Minibinder substitutions against an archaeal DUF5615 protein

The target is a DUF5615 domain-containing protein from a Thermoproteota archaeon. Its site is a mostly helical surface where hydrophobic side chains lie among positively charged ones.

Target sequence: MKLGEVRSDSSKLIAFFDSSIPRHMFFSVNRRLKMIGYRGVWAPASPVGGAASLDEAAEYCSKRGIPVIVTMRRRAMGLRELHGVKVIYLDKRARRSTNKVIARIFEVLRHES

Starting minibinder, 79 residues: SMKELAKVQMKLLKKLMPKEAKEFEKEFEEAAKSGSKEFETQLEVALIVLLHHPNFKEEFKKLSPEDRKIVEKAIKEYQ

The two are predicted to dock like this:
């Protein structure tokens, strides 16, 4: 372990963003997560790929210890959890900001304590 | 008040995250123009960022008693 590399190399992977999340939204949220020692992964840039179903994403997250999935897929509407992974549904018609997504992620994580 | 909390949060952000402080300041300004709900969201996110900073407790202790009470109230309401 290198001294001085605590945050960038040891960031905790806490959120999986499926392919319904626009690339620019993922990058904006992920940048803010990295500020505080966290990070996300975006399905098109992940081993599961952009074509992964929510079930496939949830299985991947469960195996890797990723606690949250963020998605705009309507199937996730009203769904709170899948395969032990918390699910955050974002309505694609609603105006959203990076800060609103961040607030939702940490609201969900607070329920675990 | 919300404006008082934002001022204290910006004091802490300038000390803890000097490179990012202008970004947060701009975000507070834009949120204030967007309405009270957007400003509340900005306050919550800034609090999350501060609470997860490894040196937050150290800088929190250096705050005046008045400023500490403002932040403590926000933490209690957040939880």
């Amino acid at each position: 372990m290198k001294l001085g590399e605590v945050r960038s190399d040891s960031s905790k992977l806490i959120a999986f963003f499926d392919s319904s999340i626009p690339r620019h939204m993922f990058f904006s949220v992920n940048r803010r997560l990295k500020m505080i020692g966290y990070r996300g992964v975006w399905a098109p840039a992940s081993p599961v790929g952009g074509a992964a179903s929510l079930d496939e994403a949830a299985e991947y997250c469960s195996k890797r210890g990723i606690p949250v999935i963020v998605t705009m897929r309507r199937r996730a509407m009203g769904l709170r959890e899948l395969h032990g992974v918390k699910v955050i549904y974002l309505d694609k018609r609603a105006r959203r900001s990076t800060n609103k997504v961040i607030a939702r992620i940490f609201e969900v994580l607070r329920h675990e304590s | 008040s919300m404006k008082e909390l934002a001022k204290v949060q910006m004091k802490l952000l300038k000390k803890l995250m000097p490179k990012e402080a202008k970004e947060f300041e701009k975000e507070f300004e834009e949120a204030a123009k967007s309405g009270s709900k957007e400003f509340e969201t900005q306050l919550e996110v800034a609090l999350i960022v501060l609470l997860h900073h490894p040196n937050f407790k150290e800088e929190f202790k250096k705050l005046s008693p008045e400023d500490r009470k403002i932040v403590e109230k926000a933490i209690k309401e957040y939880q």

On the target, Met35, Ile36, Tyr38, Ile102, Ala103 and Phe106 supply the nonpolar surface, while Arg31, Arg32, Asn99, Lys100 and Arg110 offer polar partners. All structures and outcomes here are computed predictions, with nothing measured in a lab. Substitutions are always in the binder, and each variant is built on and compared with the current lead, initially the starting design.

Glu20Leu+Ile48Ala changes a helix 2 glutamate that grazes target Met35 and a helix 3 isoleucine resting on target Phe106. For this binder, the pair is predicted to hinder binding severely. No reliable complex emerges. Alanine may leave Phe106 uncovered, though the lost glutamate could also matter.

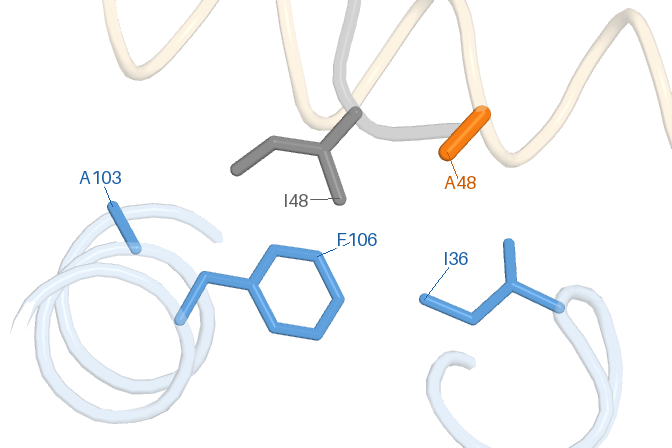
Ile48Ala near target Ile36, Ala103 and Phe106, with the old side chain gray, the new one orange and target residues blue. These views use one predicted model apiece and draw its polar contacts as dashes; the description keeps to bonds found in a majority of the models.

Glu44Gly+Tyr78Lys replaces partners of target Arg110: Glu44 in helix 3 forms a salt bridge with it, and Tyr78 in helix 5 lies against it and hydrogen-bonds to it. Once these are introduced, the predicted interaction weakens sharply. The binder's placement becomes uncertain. Lysine may repel the arginine, and glycine may loosen the helix.

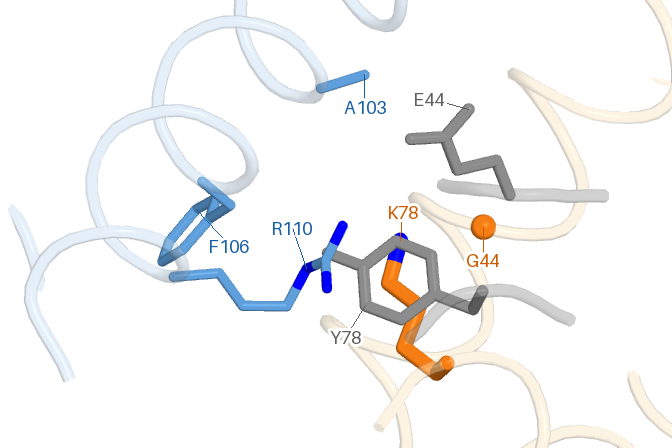
Glu44Gly+Tyr78Lys near target Ala103, Phe106 and Arg110.

Met17Gly+Glu44Phe alters a loop methionine touching target Met35 and the glutamate paired with target Arg110. Under these substitutions, modelled binding is worse. Gly17 makes no lasting contact, while Phe44 meets target Ala103, Phe106 and Glu107. The binder shifts, losing contact with target Tyr38, the Phe24 contact with Met35 and the Tyr78 hydrogen bond. These losses plausibly outweigh the new packing.

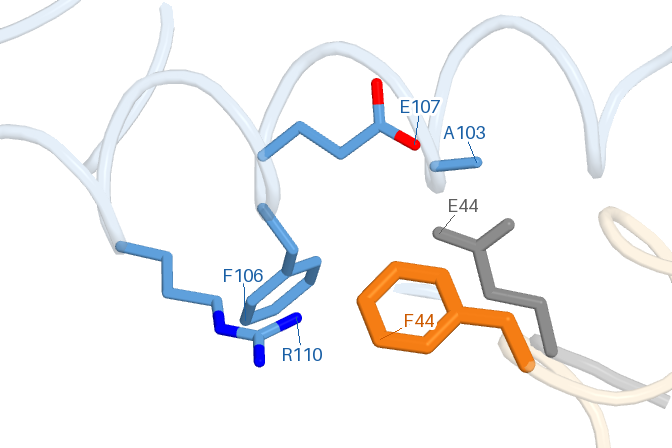
Glu44Phe with target Ala103, Phe106, Glu107 and Arg110.

Glu20Asp+Phe24Asn+Glu27Tyr+Tyr78Phe mostly affects helix 2, where Glu20 grazes target Met35, Phe24 covers target Arg32 and Met35, and Glu27 pairs with Arg32. Tyr78 holds target Arg110. If this set goes ahead, the current lead is expected to remain much the better binder. No dependable arrangement is found, perhaps because Arg32 loses both packing and a charge partner.

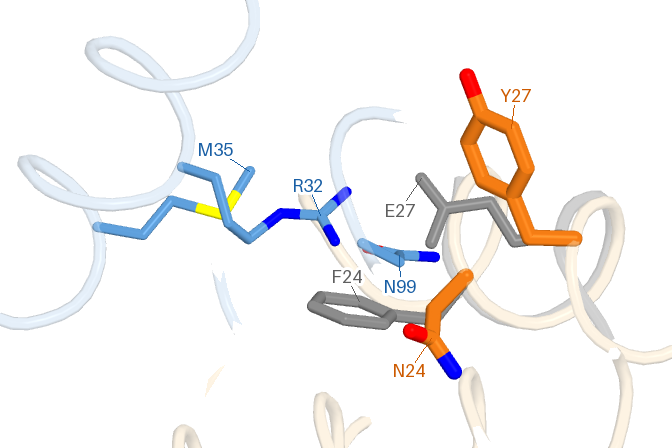
Phe24Asn+Glu27Tyr, overlaid on the earlier pose, with target Arg32, Met35 and Asn99.

Glu38Asp+Val49Phe changes helix 3, where Glu38 forms a salt bridge with target Lys100 and Val49 touches target Ile36. This variant is predicted to bind better and becomes the current lead. Asp38 keeps the bridge, and Phe49 spans target Arg32, Met35 and Ile36, although binder Phe24 leaves Met35 and Val45 leaves target Ile102. The ring may fill spare room, but its effect is not isolated.

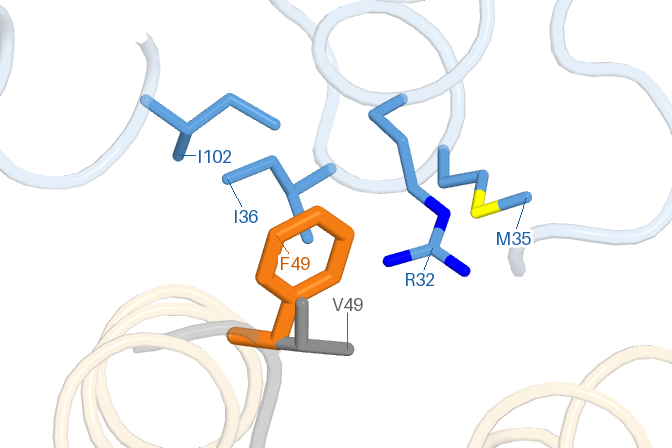
Val49Phe among target Arg32, Met35, Ile36 and Ile102.

Glu20Gln+His52Arg replaces a glutamate now resting on target Met35 and a helix 3 histidine nestled against target Ile36, Tyr38 and Phe106. Applied to this binder, the pair yields a much looser predicted complex. Gln20 stays on Met35. Arg52 keeps Ile36 and Tyr38 and hydrogen-bonds to the latter, but loses Phe106. A compact ring may fit better here, and the charge at position 20 may also count.

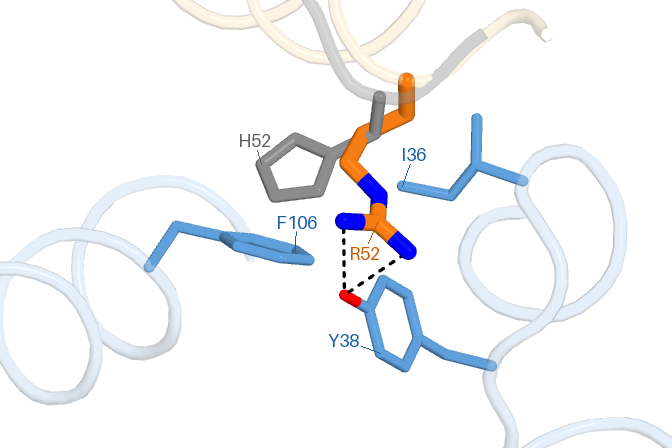
His52Arg beside target Ile36, Tyr38 and Phe106.

Glu44Tyr+Phe49Tyr changes a glutamate now only brushing target Ala103 and Arg110, and the ring on target Arg32, Met35 and Ile36. The pair is roughly binding-neutral in the prediction and is not kept. Tyr44 rests on Ala103. Tyr49 hydrogen-bonds to target Arg32 and Asn99 and touches Ile36 and Ile102. Binder Thr41 loses Asn99 and Tyr78 loses a hydrogen bond to Arg110, so gains and losses may cancel.

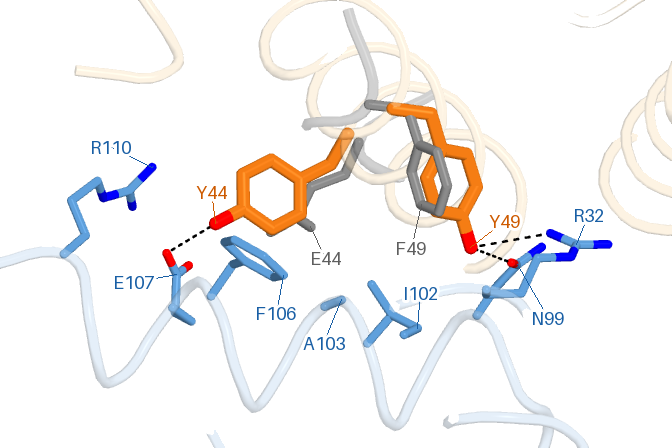
Glu44Tyr+Phe49Tyr with target Arg32, Asn99, Ile102, Ala103 and Arg110.

Leu13Phe+Tyr78Phe alters a helix 1 leucine without lasting target contact and the tyrosine that engages target Arg110 through packing and both backbone and side-chain hydrogen bonds. Once both are in, the modelled interaction weakens greatly. Phe13 does not engage the target, and Phe78 only skims Arg110. The hydroxyl may help seat the ring, though Phe13 could also disturb the binder's fold.

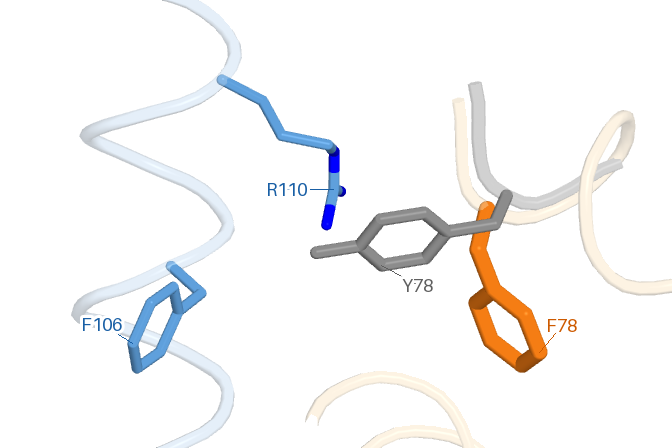
Tyr78Phe beside target Phe106 and Arg110.

Glu20Arg+Val45Leu changes the glutamate on target Met35 and a helix 3 valine against target Asn99. Under this pair, predicted binding is far worse. The complex is too uncertain to read. Leucine may crowd the interface, and arginine adds positive charge facing an already positive site.

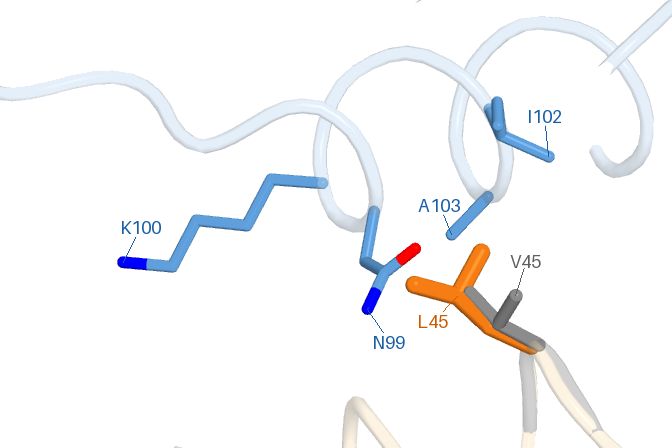
Val45Leu, overlaid on the earlier pose, with target Asn99, Lys100, Ile102 and Ala103.

Glu27Gln+Phe49Glu replaces the glutamate linking target Arg32 and Asn99 and the ring on target Arg32, Met35 and Ile36. If both go ahead, the current lead is expected to bind far better than the variant. No trustworthy placement results. Burying a carboxylate at position 49 is probably costly, and glutamine cannot form a salt bridge.

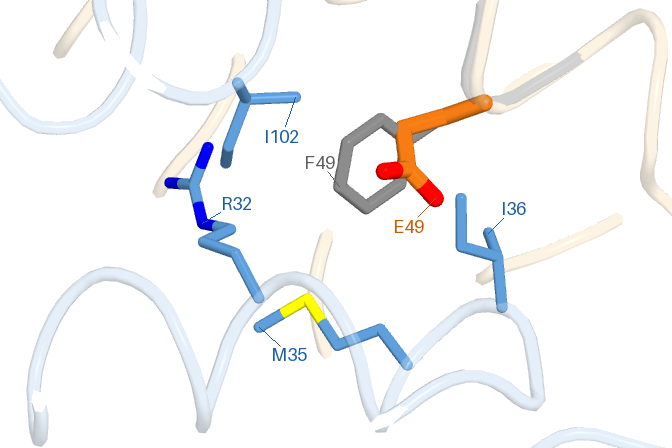
Phe49Glu, overlaid on the earlier pose, with target Arg32, Met35, Ile36 and Ile102.

In Glu23Asp+Thr41Glu+Glu44Ser+Tyr78Phe, the outgoing Glu23 in helix 2 bridges target Arg31 and Arg32, and Thr41 in helix 3 touches target Asn99 and Lys100. Glu44 brushes target Ala103 and Arg110, which Tyr78 holds. This variant is predicted to bind much worse. The binder shifts: Asp23 bridges only Arg32, Ser44 disengages, and Phe78 keeps its packing and backbone bond. Glu41 pairs with Lys100 and touches Ala103 but approaches target Glu107, so repulsion may compound the lost polar contacts.

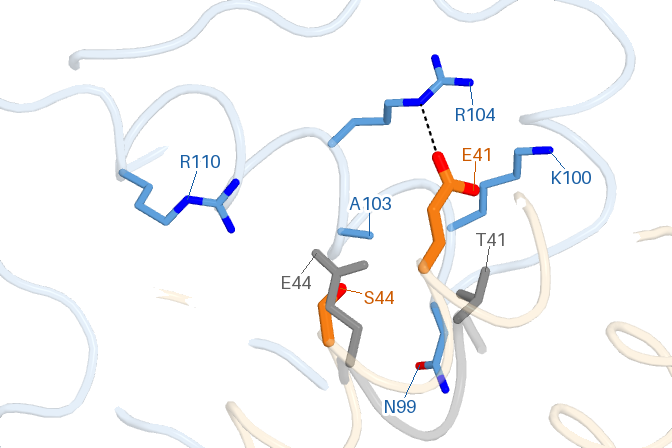
Thr41Glu+Glu44Ser near target Asn99, Lys100, Ala103 and Arg110.

Ile48Leu+His52Leu changes the isoleucine on target Phe106 and the histidine against target Ile36, Tyr38 and Phe106. Applied to the current lead, it yields a far looser binder in the prediction. Leu48 keeps Phe106, but Leu52 touches only Ile36. Hydrophobicity alone may not replace histidine's fit against the aromatic rings.

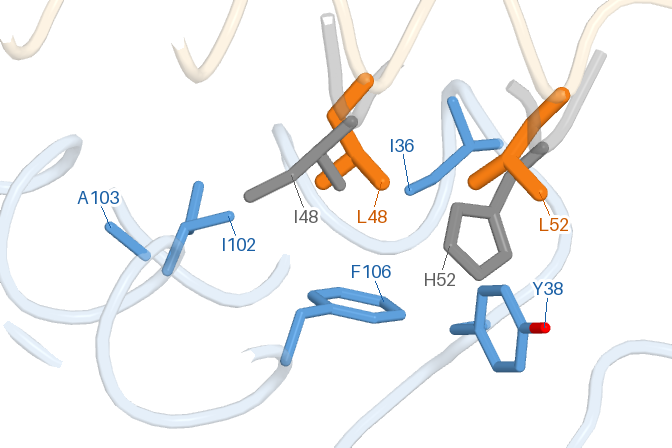
Ile48Leu+His52Leu with target Ile36, Tyr38 and Phe106.

Glu20Asp+Asp38Glu shortens the acid on target Met35 and lengthens the one paired with target Lys100. For this binder, the exchange is predicted to be about neutral, and it is not carried forward. Asp20 keeps Met35, binder Phe24 regains it, and Glu38 scarcely reaches Lys100. Both positions appear to tolerate either acid.

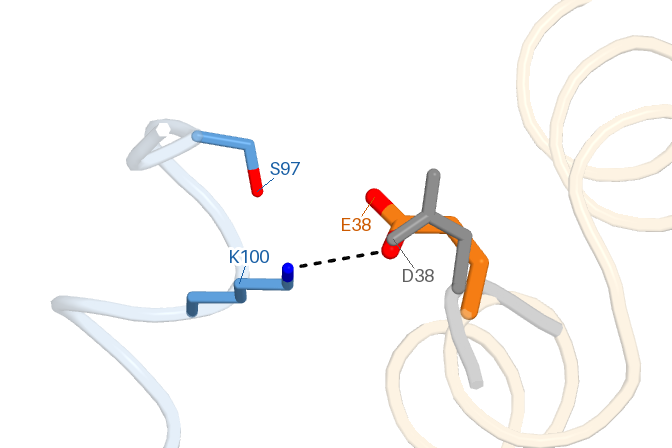
Asp38Glu near target Ser97 and Lys100.

Met17Tyr+Glu25Phe+Lys37Glu+Thr41Ile replaces the methionine on target Met35 and the threonine on target Asn99 and Lys100, plus Glu25 in helix 2 and Lys37 in helix 3, which lack lasting target contacts. Once these are introduced, the predicted interaction strengthens, and all four enter the current lead. Tyr17 and Ile41 keep the same partners, while Phe25 and Glu37 stay unengaged, so the contacts do not explain the gain. Snugger packing or a more negative binder might.

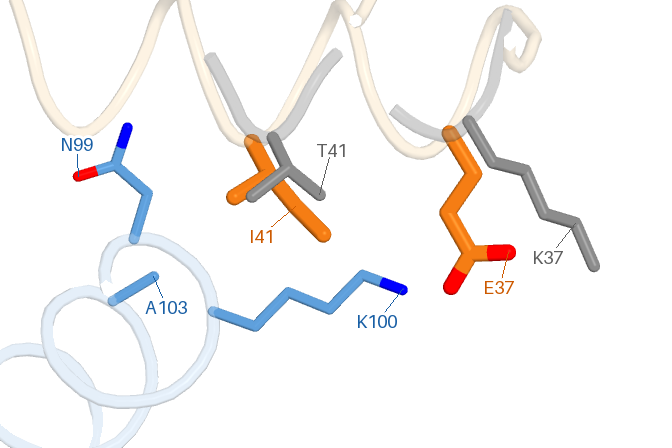
Lys37Glu+Thr41Ile with target Asn99, Lys100 and Ala103.

Ala6Phe+Phe24Ile changes a helix 1 alanine with no regular target partner and the ring lying on target Arg32. Under this pair, computed binding is much worse. Phe6 remains off the interface and Ile24 only brushes target Met35, although binder Gln42 and Val45 gain packing on target Asn99 and Ala103, respectively. Added bulk at position 6 may disturb the binder's own helices.

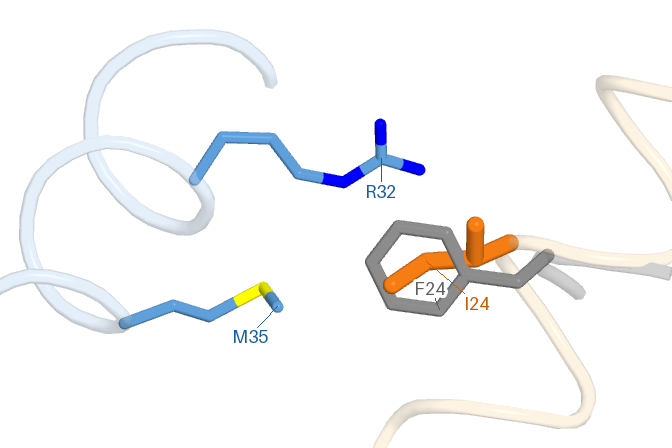
Phe24Ile beside target Arg32 and Met35.

Phe24Ile+Val45Ala replaces the same ring on target Arg32, together with the valine now touching target Asn99 and Ile102. With this pair, the current lead is predicted to be outperformed, and the variant takes its place. Ile24 settles on target Met35, Ala45 keeps Asn99, and binder Phe49 extends to Asn99 and Ile102. Binder Asp38 loses its salt bridge and Ile41 leaves Asn99. Alanine may let Phe49 sit closer. Ile24 evidently fares differently depending on its companion substitution.

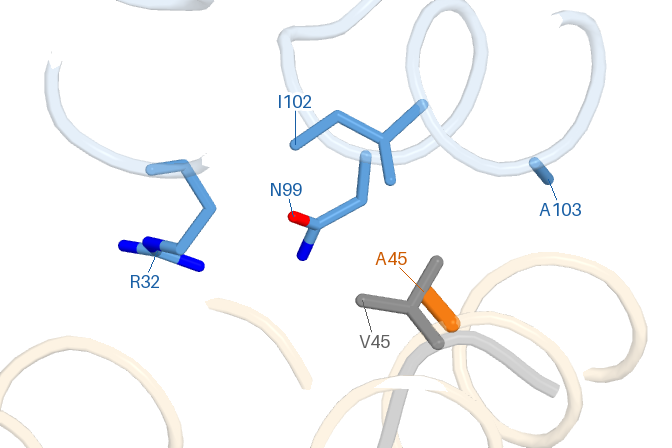
Val45Ala with target Arg32, Asn99, Ile102 and Ala103.

Glu27Ala+Ala45Lys changes the glutamate bonded to target Arg32 and Asn99 and the alanine against Asn99. This variant is expected to bind far worse. Its position on the target is unresolved. Lysine probably crowds a tight space near target Lys100, while Ala27 can form neither side-chain bond.

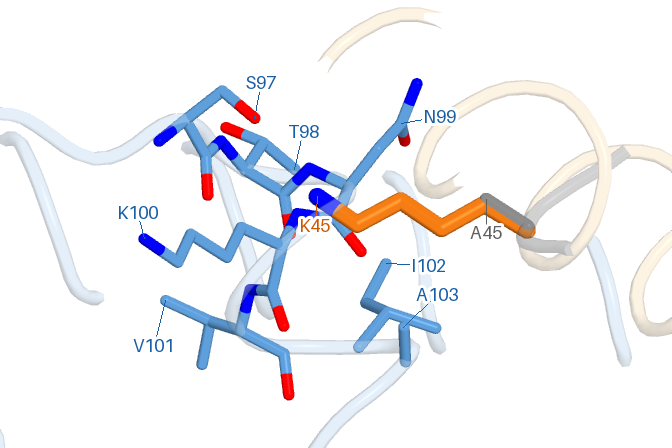
Ala45Lys, overlaid on the earlier pose, with target Asn99, Lys100, Ile102 and Ala103.

Ile24Val+Glu27Asp+Phe49Gly+Gln79Leu shortens Ile24 on target Met35 and Glu27 on target Arg32 and Asn99. It also removes the ring spanning target Arg32, Met35, Ile36, Asn99 and Ile102, and replaces the terminal glutamine grazing target Arg110. The set yields a much looser predicted binder, with no credible bound arrangement. Glycine likely leaves a cavity, and the shortened side chains may fall short of their partners.

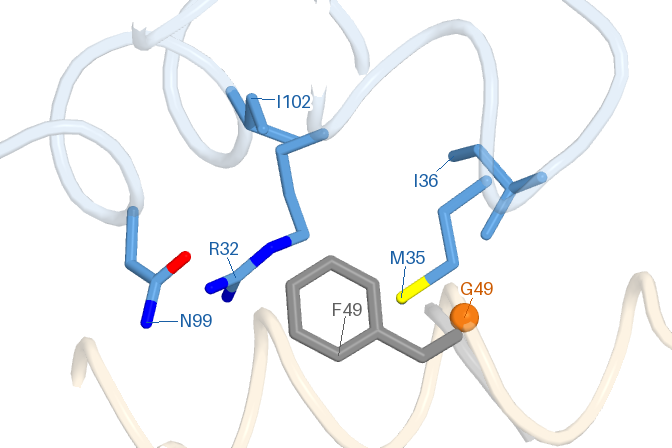
Phe49Gly, overlaid on the earlier pose, with target Arg32, Met35, Ile36, Asn99 and Ile102.

Glu27Gln+Tyr78Val changes the glutamate engaging target Arg32 and Asn99 and the tyrosine holding target Arg110. For this binder, the pair is predicted to hinder binding greatly. No contacts can be assigned reliably, but weakening the hold on both arginines is a plausible cause.

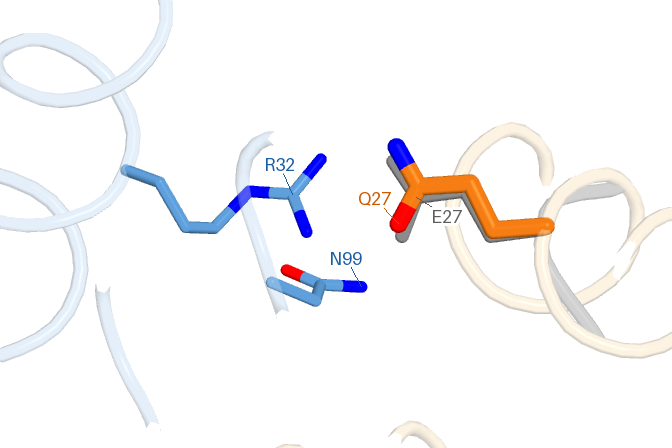
Glu27Gln, overlaid on the earlier pose, with target Arg32 and Asn99.

The best design overall carries Met17Tyr+Phe24Ile+Glu25Phe+Lys37Glu+Glu38Asp+Thr41Ile+Val45Ala+Val49Phe. It is predicted to bind far better than the start, with a confidently modelled interface.

Final sequence: SMKELAKVQMKLLKKLYPKEAKEIFKEFEEAAKSGSEDFEIQLEAALIFLLHHPNFKEEFKKLSPEDRKIVEKAIKEYQ

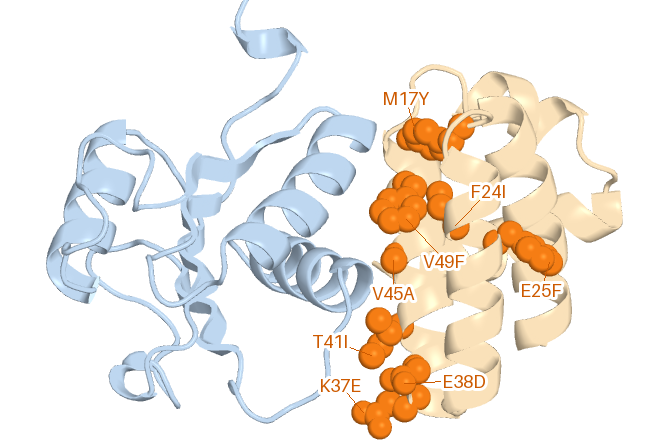
The whole final complex, with the target pale blue, the binder pale orange and side chains that differ from the start as orange spheres.

Because substitutions always come in groups, preferences at single positions are inferences. The predictions favor a closely fitted center on binder helix 3: an aromatic ring at 49 between target Arg32, Ile36 and Ile102, a small residue at 45 against target Asn99, Ile48 on target Phe106, and His52 against target Ile36, Tyr38 and Phe106. Uncharged packing residues suit binder positions 17 and 24 beside target Met35, and 41 beside target Lys100.

Around that center, the predictions favor partners for the target's arginines: binder Glu23 for Arg31 and Arg32, Glu27 for Arg32, and Tyr78 for Arg110. Binder Glu44 also pairs with Arg110 but seems more replaceable, and either acid appears acceptable at 20 and 38. They disfavor variants with a long side chain at 45, glutamate or glycine at 49, an acid at 41 near target Glu107, no acid at 20, or replacements for Glu27, His52 or Tyr78.